# Editing an antibody Fv against a Nipsnap family protein

The starting design is an antibody Fv set against a Nipsnap family protein from Pseudomonadota, or possibly one domain of it. Every structure and effect here is predicted, and no binding measurements are involved.

Target sequence: MNSTVEVLVYRLKPGEGAAFHDIMERISIPLHRSHGMRVIAFGRSVSDPDAYHLVRAYESVEHMTASQDAFYASADWRSGPREAIVARIESSLRSVLAMPEEALAALERATG

Starting design: VH: EVQLVESGGGLVQPGGSLRLSCAASGYTISNAYMHWVRQAPGKGLEWVGMISPKDGRIRFNPNFKDRFTISADTSKNTAYLQMNSLRAEDTAVYYCATSEEVFVPFDYWGQGTLVTVSS VL: DIQMTQSPSSLSASVGDRVTITCKSSQSLFLQELYNNLLAWYQQKPGKAPKLLIYWASNLESGVPSRFSGSGSGTDFTLTISSLQPEDFATYYCQQTFQFPKTFGQGTKVEIK

H: and L: mark the binder's heavy and light chains, numbered sequentially rather than by an antibody scheme. Residues without a prefix belong to the target.

The heavy chain meets a largely charged surface. H:Tyr33 hydrogen-bonds to Lys13, H:Glu101 forms a salt bridge with it, H:Arg57 rests against Pro14, and H:Arg59 pairs with Glu90. H:Phe103 covers Val86, Ile89 and Glu90.

The light chain binds through CDR-L1. L:Glu33 hydrogen-bonds to Tyr10 and Trp77, while L:Gln32 lies against Tyr72, L:Leu34 against Val86, and L:Tyr35 against Asp69 and Ala73. Each design below is compared with the baseline, the best design up to that point.

## H:Val102 to Thr and L:Thr97 to His

These edits make predicted binding stronger. In CDR-H3, H:Val102 only grazes Lys13 and Glu90; threonine does likewise and also brushes Ile89. Its hydroxyl may suit these charged neighbours better than a methyl group. Neither residue at L:97 holds a target contact. Elsewhere, L:Gln32 gains a hydrogen bond to Glu6 and L:Phe100 meets Glu90. The edits share the credit, and both enter the baseline.

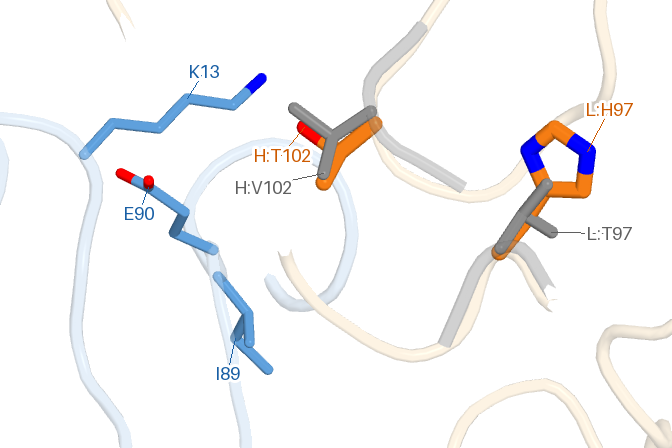
H:Val102 to Thr and L:Thr97 to His are shown with Lys13, Ile89 and Glu90, with old side chains gray, new ones orange and target residues blue. In every panel, a dashed line is a polar contact in that particular model; the text follows the consensus of the predictions, so the two can differ.

## H:Arg57 to Trp and L:Leu34 to Tyr

Per the model, binding after these edits moves downward from the baseline. H:Arg57, in CDR-H2, now forms a salt bridge with Glu90 while lying against Lys13 and Pro14. Tryptophan touches the same residues but has no charge to offer. L:Tyr34 keeps Val86 and adds Arg82, yet the H:Glu101 salt bridge to Lys13 disappears. Extra bulk seems a poor trade for the lost charge pairs, and both edits are dropped.

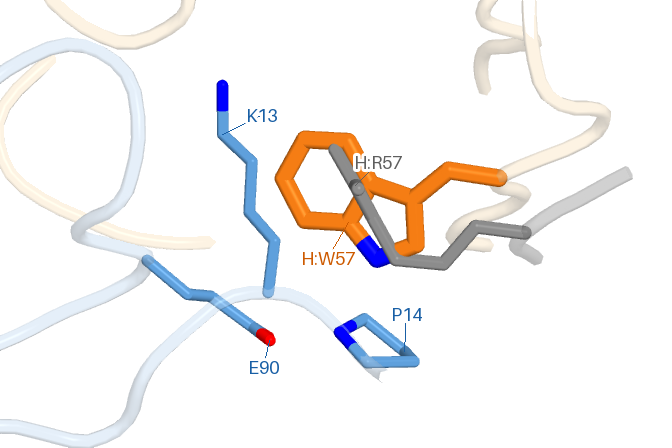
H:Arg57 to Trp is shown with Lys13, Pro14 and Glu90.

## H:Thr28 to Ser and L:Leu31 to Phe

Were the binder to take on these edits, the expected result would be improved binding. H:28, in CDR-H1, has no lasting target contact either way. L:Leu31 merely skims Ser92, whereas phenylalanine settles against Val86 and Ile89. Covering these hydrophobic side chains with a ring is the likeliest source of the gain, though it is not tested alone. L:Leu34 also reaches Arg82, and L:Gln32 loses its bond to Glu6. Both edits join the baseline.

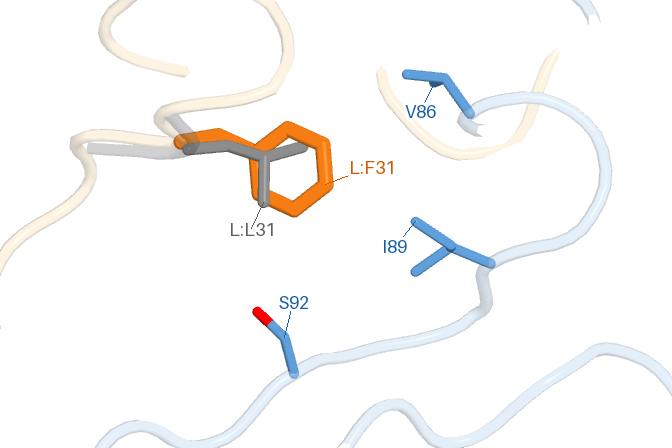
L:Leu31 to Phe is shown with Val86, Ile89 and Ser92.

## H:Tyr33 to Lys and L:Tyr35 to His

Under these edits, predicted affinity goes down. Lysine at H:33, in CDR-H1, replaces a hydrogen bond to Lys13 with a positive charge close to it, which probably repels. The baseline's salt bridge between H:Asp55 and Lys13 also goes. L:His35 meets Asp69, Tyr72 and Ala73 just as tyrosine does, so its share is unclear. The baseline stands.

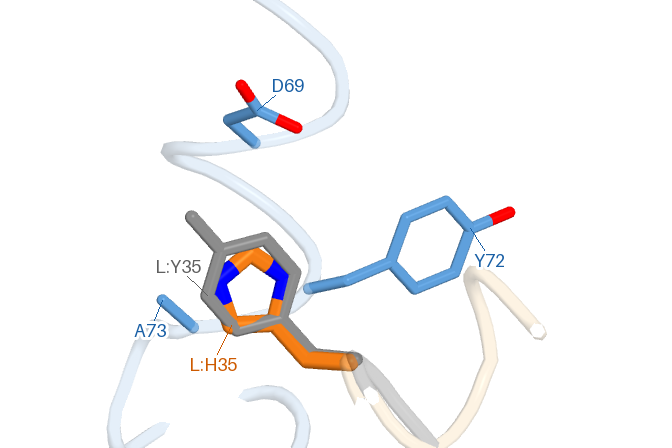
L:Tyr35 to His is shown with Asp69, Tyr72 and Ala73.

## H:Tyr33 to Trp and H:Asp55 to Val

With these edits, modelled binding is far worse. Tryptophan leans against Lys13 without tyrosine's hydrogen bond. In CDR-H2, valine gives up the aspartate's salt bridge and hardly reaches the lysine. Trading polar partners for hydrophobic groups plausibly leaves the charge of Lys13 poorly accommodated. Neither edit is kept.

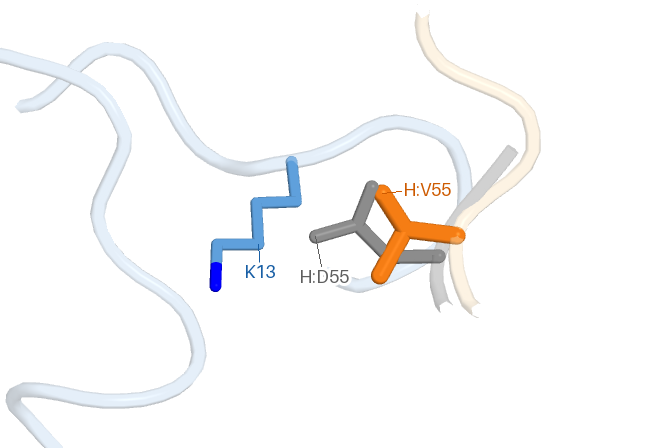
H:Asp55 to Val is shown with Lys13.

## H:Glu101 to Leu and L:Leu34 to Phe

The predicted effect of this pair is strongly unfavorable for binding. Leucine removes the CDR-H3 carboxylate that pairs with Lys13, and phenylalanine adds bulk where L:Leu34 fits against Arg82 and Val86. The design cannot be placed reliably on the target, so there are no new contacts to show which edit is responsible. Both are discarded.

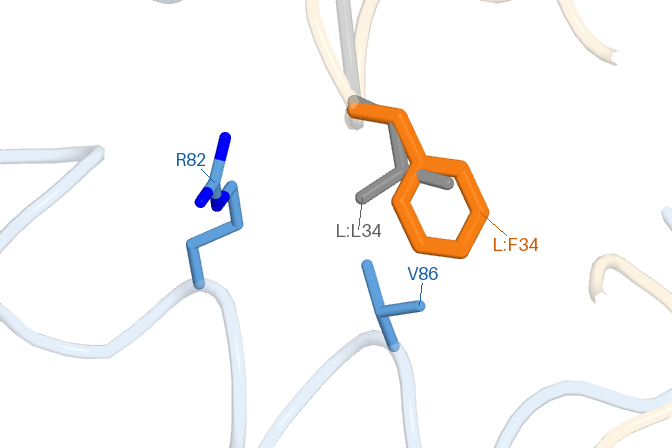
L:Leu34 to Phe is shown with Arg82 and Val86.

## H:Asp107 to Glu and L:Gln32 to Pro

These edits leave predicted binding about the same. H:107, in CDR-H3, stays clear of the target with either acid. Proline keeps the glutamine's contact with Tyr72 and adds Arg94, while H:Asp55 loses its hold on Lys13. Gains and losses may cancel, and the baseline is unchanged.

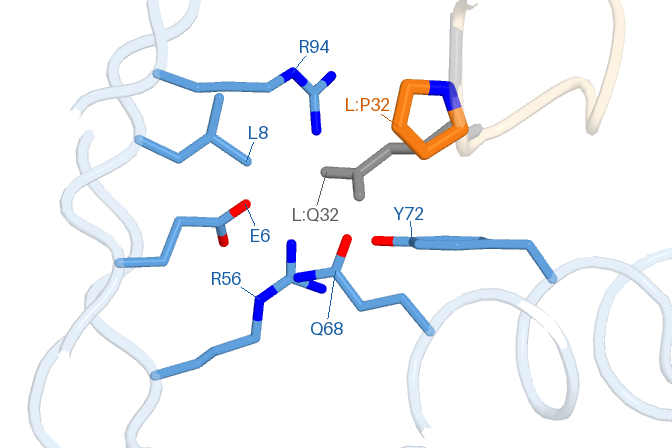
L:Gln32 to Pro is shown with Glu6, Leu8, Arg56, Gln68, Tyr72 and Arg94.

## H:Arg57 to Ser and H:Arg59 to Tyr

Computed binding moves downward after these CDR-H2 edits. In the baseline, both arginines form salt bridges with Glu90. Serine loses steady contact with the target, and tyrosine only brushes Glu90. H:Phe103 also slips off Glu90, and L:Phe31 off Ile89. Glu90 appears to favor a positive partner, and the arginines stay.

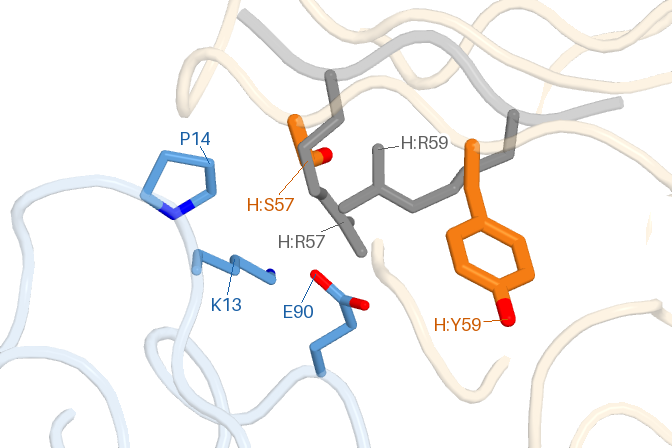
H:Arg57 to Ser and H:Arg59 to Tyr are shown with Lys13, Pro14 and Glu90.

## H:Arg57 to Leu and L:Gln32 to Pro

Adopting this pair would bring essentially no change in predicted binding. Leucine retains only the Pro14 contact, shedding both the salt bridge to Glu90 and the like-charge approach to Lys13. Proline again adds Arg94 to Tyr72. The H:57 salt bridge therefore looks dispensable in this combination, perhaps because H:Arg59 remains and proline compensates. The edits are not carried forward.

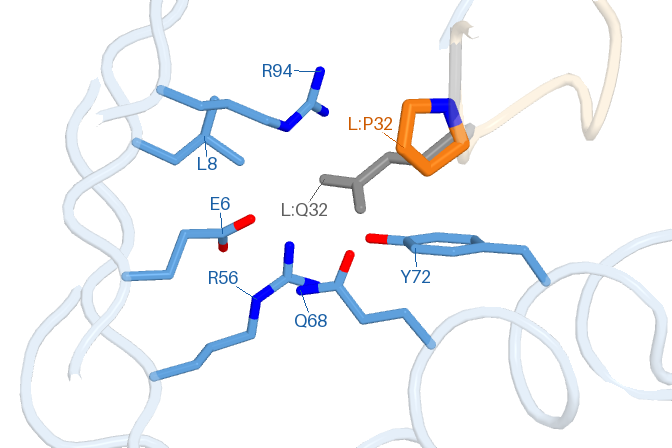
L:Gln32 to Pro is shown with Glu6, Leu8, Arg56, Gln68, Tyr72 and Arg94.

## H:Phe103 to Leu and L:Phe98 to Ile

Under these edits, expected affinity goes down sharply. H:Leu103 still meets Ile89 and Glu90 but no longer reaches Val86. In CDR-L3, isoleucine loses the phenylalanine's faint touch on Glu90. H:Thr102 gains a hydrogen bond to the Glu90 backbone, but H:Tyr33 and H:Asp55 release Lys13. The rings may both cover the target and support the surrounding loops. Both phenylalanines remain.

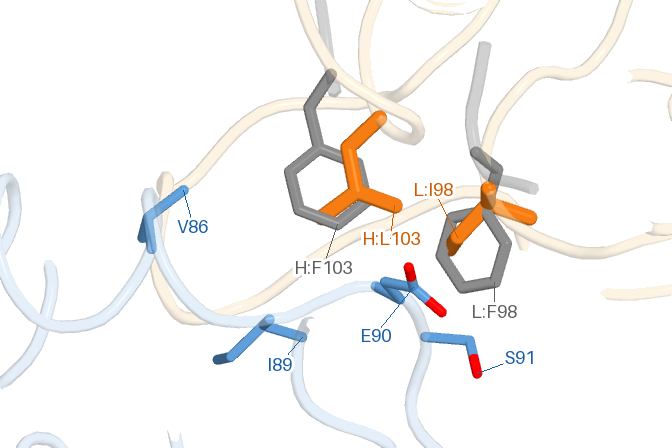
H:Phe103 to Leu and L:Phe98 to Ile are shown with Val86, Ile89, Glu90 and Ser91.

## H:Tyr33 to Arg and L:Tyr35 to His

Predicted binding is much worse with this pair. Like lysine, arginine replaces the hydrogen bond to Lys13 with a like charge, and the H:Asp55 salt bridge is lost. Histidine again preserves the contacts with Asp69, Tyr72 and Ala73. Repulsion is a reasonable explanation, but both designs with a positive H:33 also carry L:His35, which may contribute. The baseline holds.

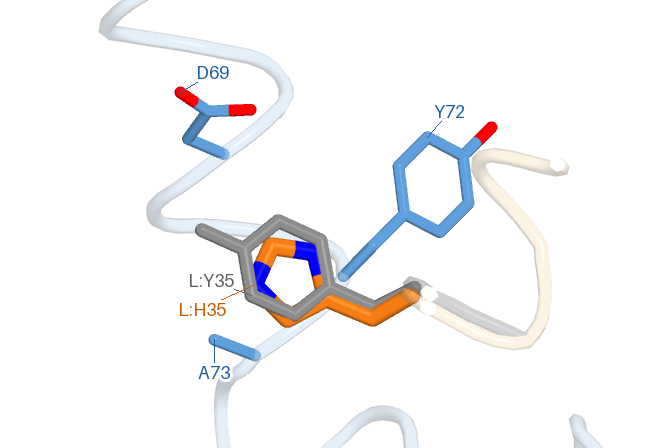
L:Tyr35 to His is shown with Asp69, Tyr72 and Ala73.

## H:Thr102 to Ile and H:Asp107 to Gln

The modelled effect here is unfavorable for binding. Isoleucine presses against Glu90 where threonine only skims Lys13, Ile89 and Glu90, and H:Asp55 loses Lys13. H:107 still makes no steady contact. Together with the earlier valine, this suggests that H:102 prefers a small polar group, although it never changes alone. Both edits are set aside.

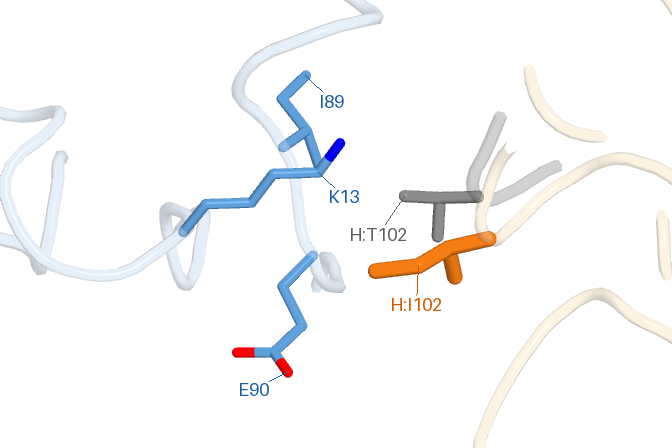
H:Thr102 to Ile is shown with Lys13, Ile89 and Glu90.

## H:Tyr33 to Asp and L:Gln32 to Pro

These edits make computed binding stronger. Aspartate gives up the tyrosine's hydrogen bond and holds no steady contact. H:Asp55 also releases Lys13, which instead hydrogen-bonds to H:Thr102. Proline adds Arg94 alongside Tyr72. The contacts alone do not explain the gain, since proline does the same in the neutral designs. A negative charge in the vicinity of Lys13 may help at a distance. This design becomes the baseline.

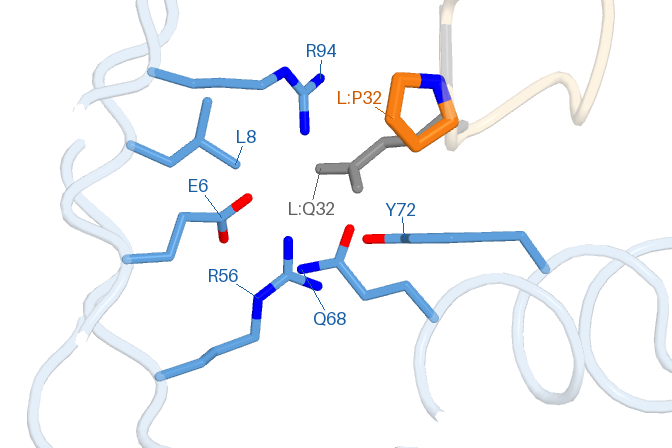
L:Gln32 to Pro is shown with Glu6, Leu8, Arg56, Gln68, Tyr72 and Arg94.

## L:Pro32 to Gln and L:Lys102 to Tyr

Per the model, binding falls relative to the new baseline. Glutamine keeps Tyr72 but loses Arg94. L:Glu33 also loses the salt bridge it now makes with Arg94, and L:Leu34 leaves Arg82. Proline's rigid ring may hold CDR-L1 in a useful shape. L:102, in CDR-L3, is out of contact before and after, though an indirect effect is possible. Neither edit is retained.

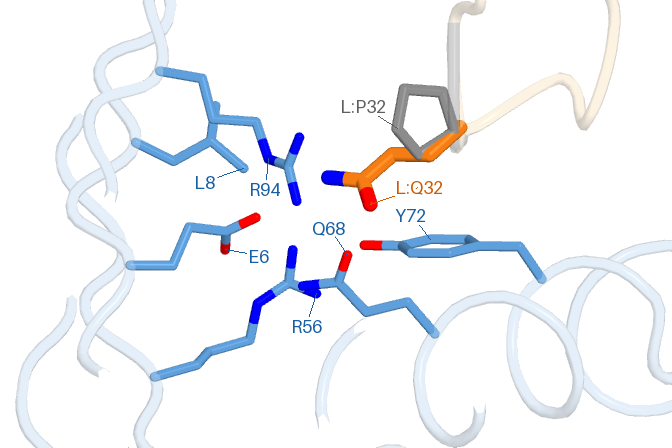
L:Pro32 to Gln is shown with Glu6, Leu8, Arg56, Gln68, Tyr72 and Arg94.

## L:Phe31 to Leu and L:Glu33 to Asp

Taking on these edits would cause a large predicted loss of binding. Leucine gives up Val86 and again just skims Ser92. Aspartate keeps the hydrogen bonds to Tyr10 and Trp77, but loses the salt bridge to Arg94 and the close fit against Tyr72 and Trp77. L:Pro32 and L:Leu34 also lose Arg94 and Arg82, respectively. Both replacements seem to lack the necessary reach, and the baseline is kept.

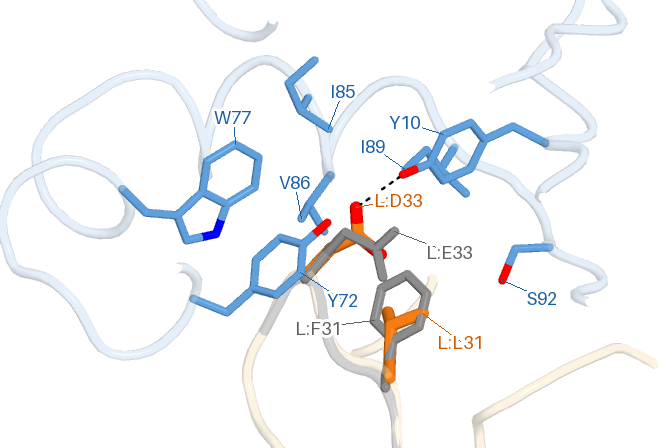
L:Phe31 to Leu and L:Glu33 to Asp are shown with Tyr10, Tyr72, Trp77, Ile85, Val86, Ile89 and Ser92.

## The final design

The best design carries H:Thr28 to Ser, H:Tyr33 to Asp, H:Val102 to Thr, L:Leu31 to Phe, L:Gln32 to Pro and L:Thr97 to His. It is predicted to bind far better than the start, with a confidently modelled interface.

Final sequence: VH: EVQLVESGGGLVQPGGSLRLSCAASGYSISNADMHWVRQAPGKGLEWVGMISPKDGRIRFNPNFKDRFTISADTSKNTAYLQMNSLRAEDTAVYYCATSEETFVPFDYWGQGTLVTVSS VL: DIQMTQSPSSLSASVGDRVTITCKSSQSLFFPELYNNLLAWYQQKPGKAPKLLIYWASNLESGVPSRFSGSGSGTDFTLTISSLQPEDFATYYCQQHFQFPKTFGQGTKVEIK

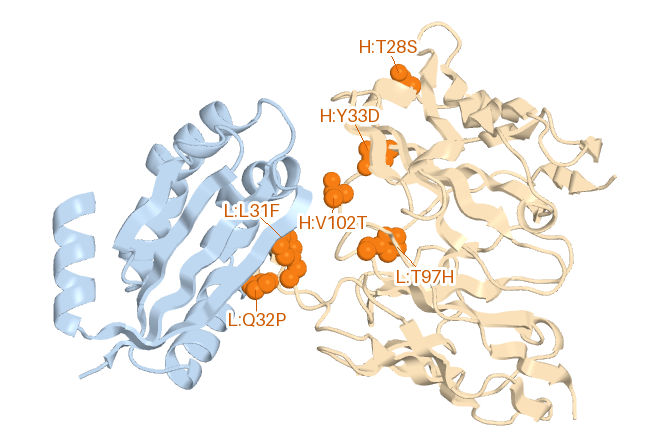
The whole final complex is shown with the target pale blue, the binder pale orange and side chains that differ from the start as orange spheres.

## What this target wants

The predictions favor hydrophobic cover for Val86 and Ile89, with aromatic rings at H:103 and L:31 and leucine at L:34. Beside these, they favor the long acidic side chain of L:Glu33, which spans Tyr10, Tyr72, Trp77 and Arg94. It is supported by proline at L:32, while L:Tyr35 lies along the helix bearing Asp69, Tyr72 and Ala73.

Around the charged residues, they favor arginine for Glu90, at H:59 and less strictly H:57. Lys13 is best served by polar or acidic surroundings, including H:Thr102, H:Asp33 and H:Glu101.

The predictions argue against a positive charge at H:33, hydrophobic replacements near Lys13 at H:55, H:101 or H:102, removing both CDR-H2 arginines, larger rings at L:34, and smaller side chains at H:103, L:31 or L:33. Because the edits come in pairs, each single-position preference remains an inference.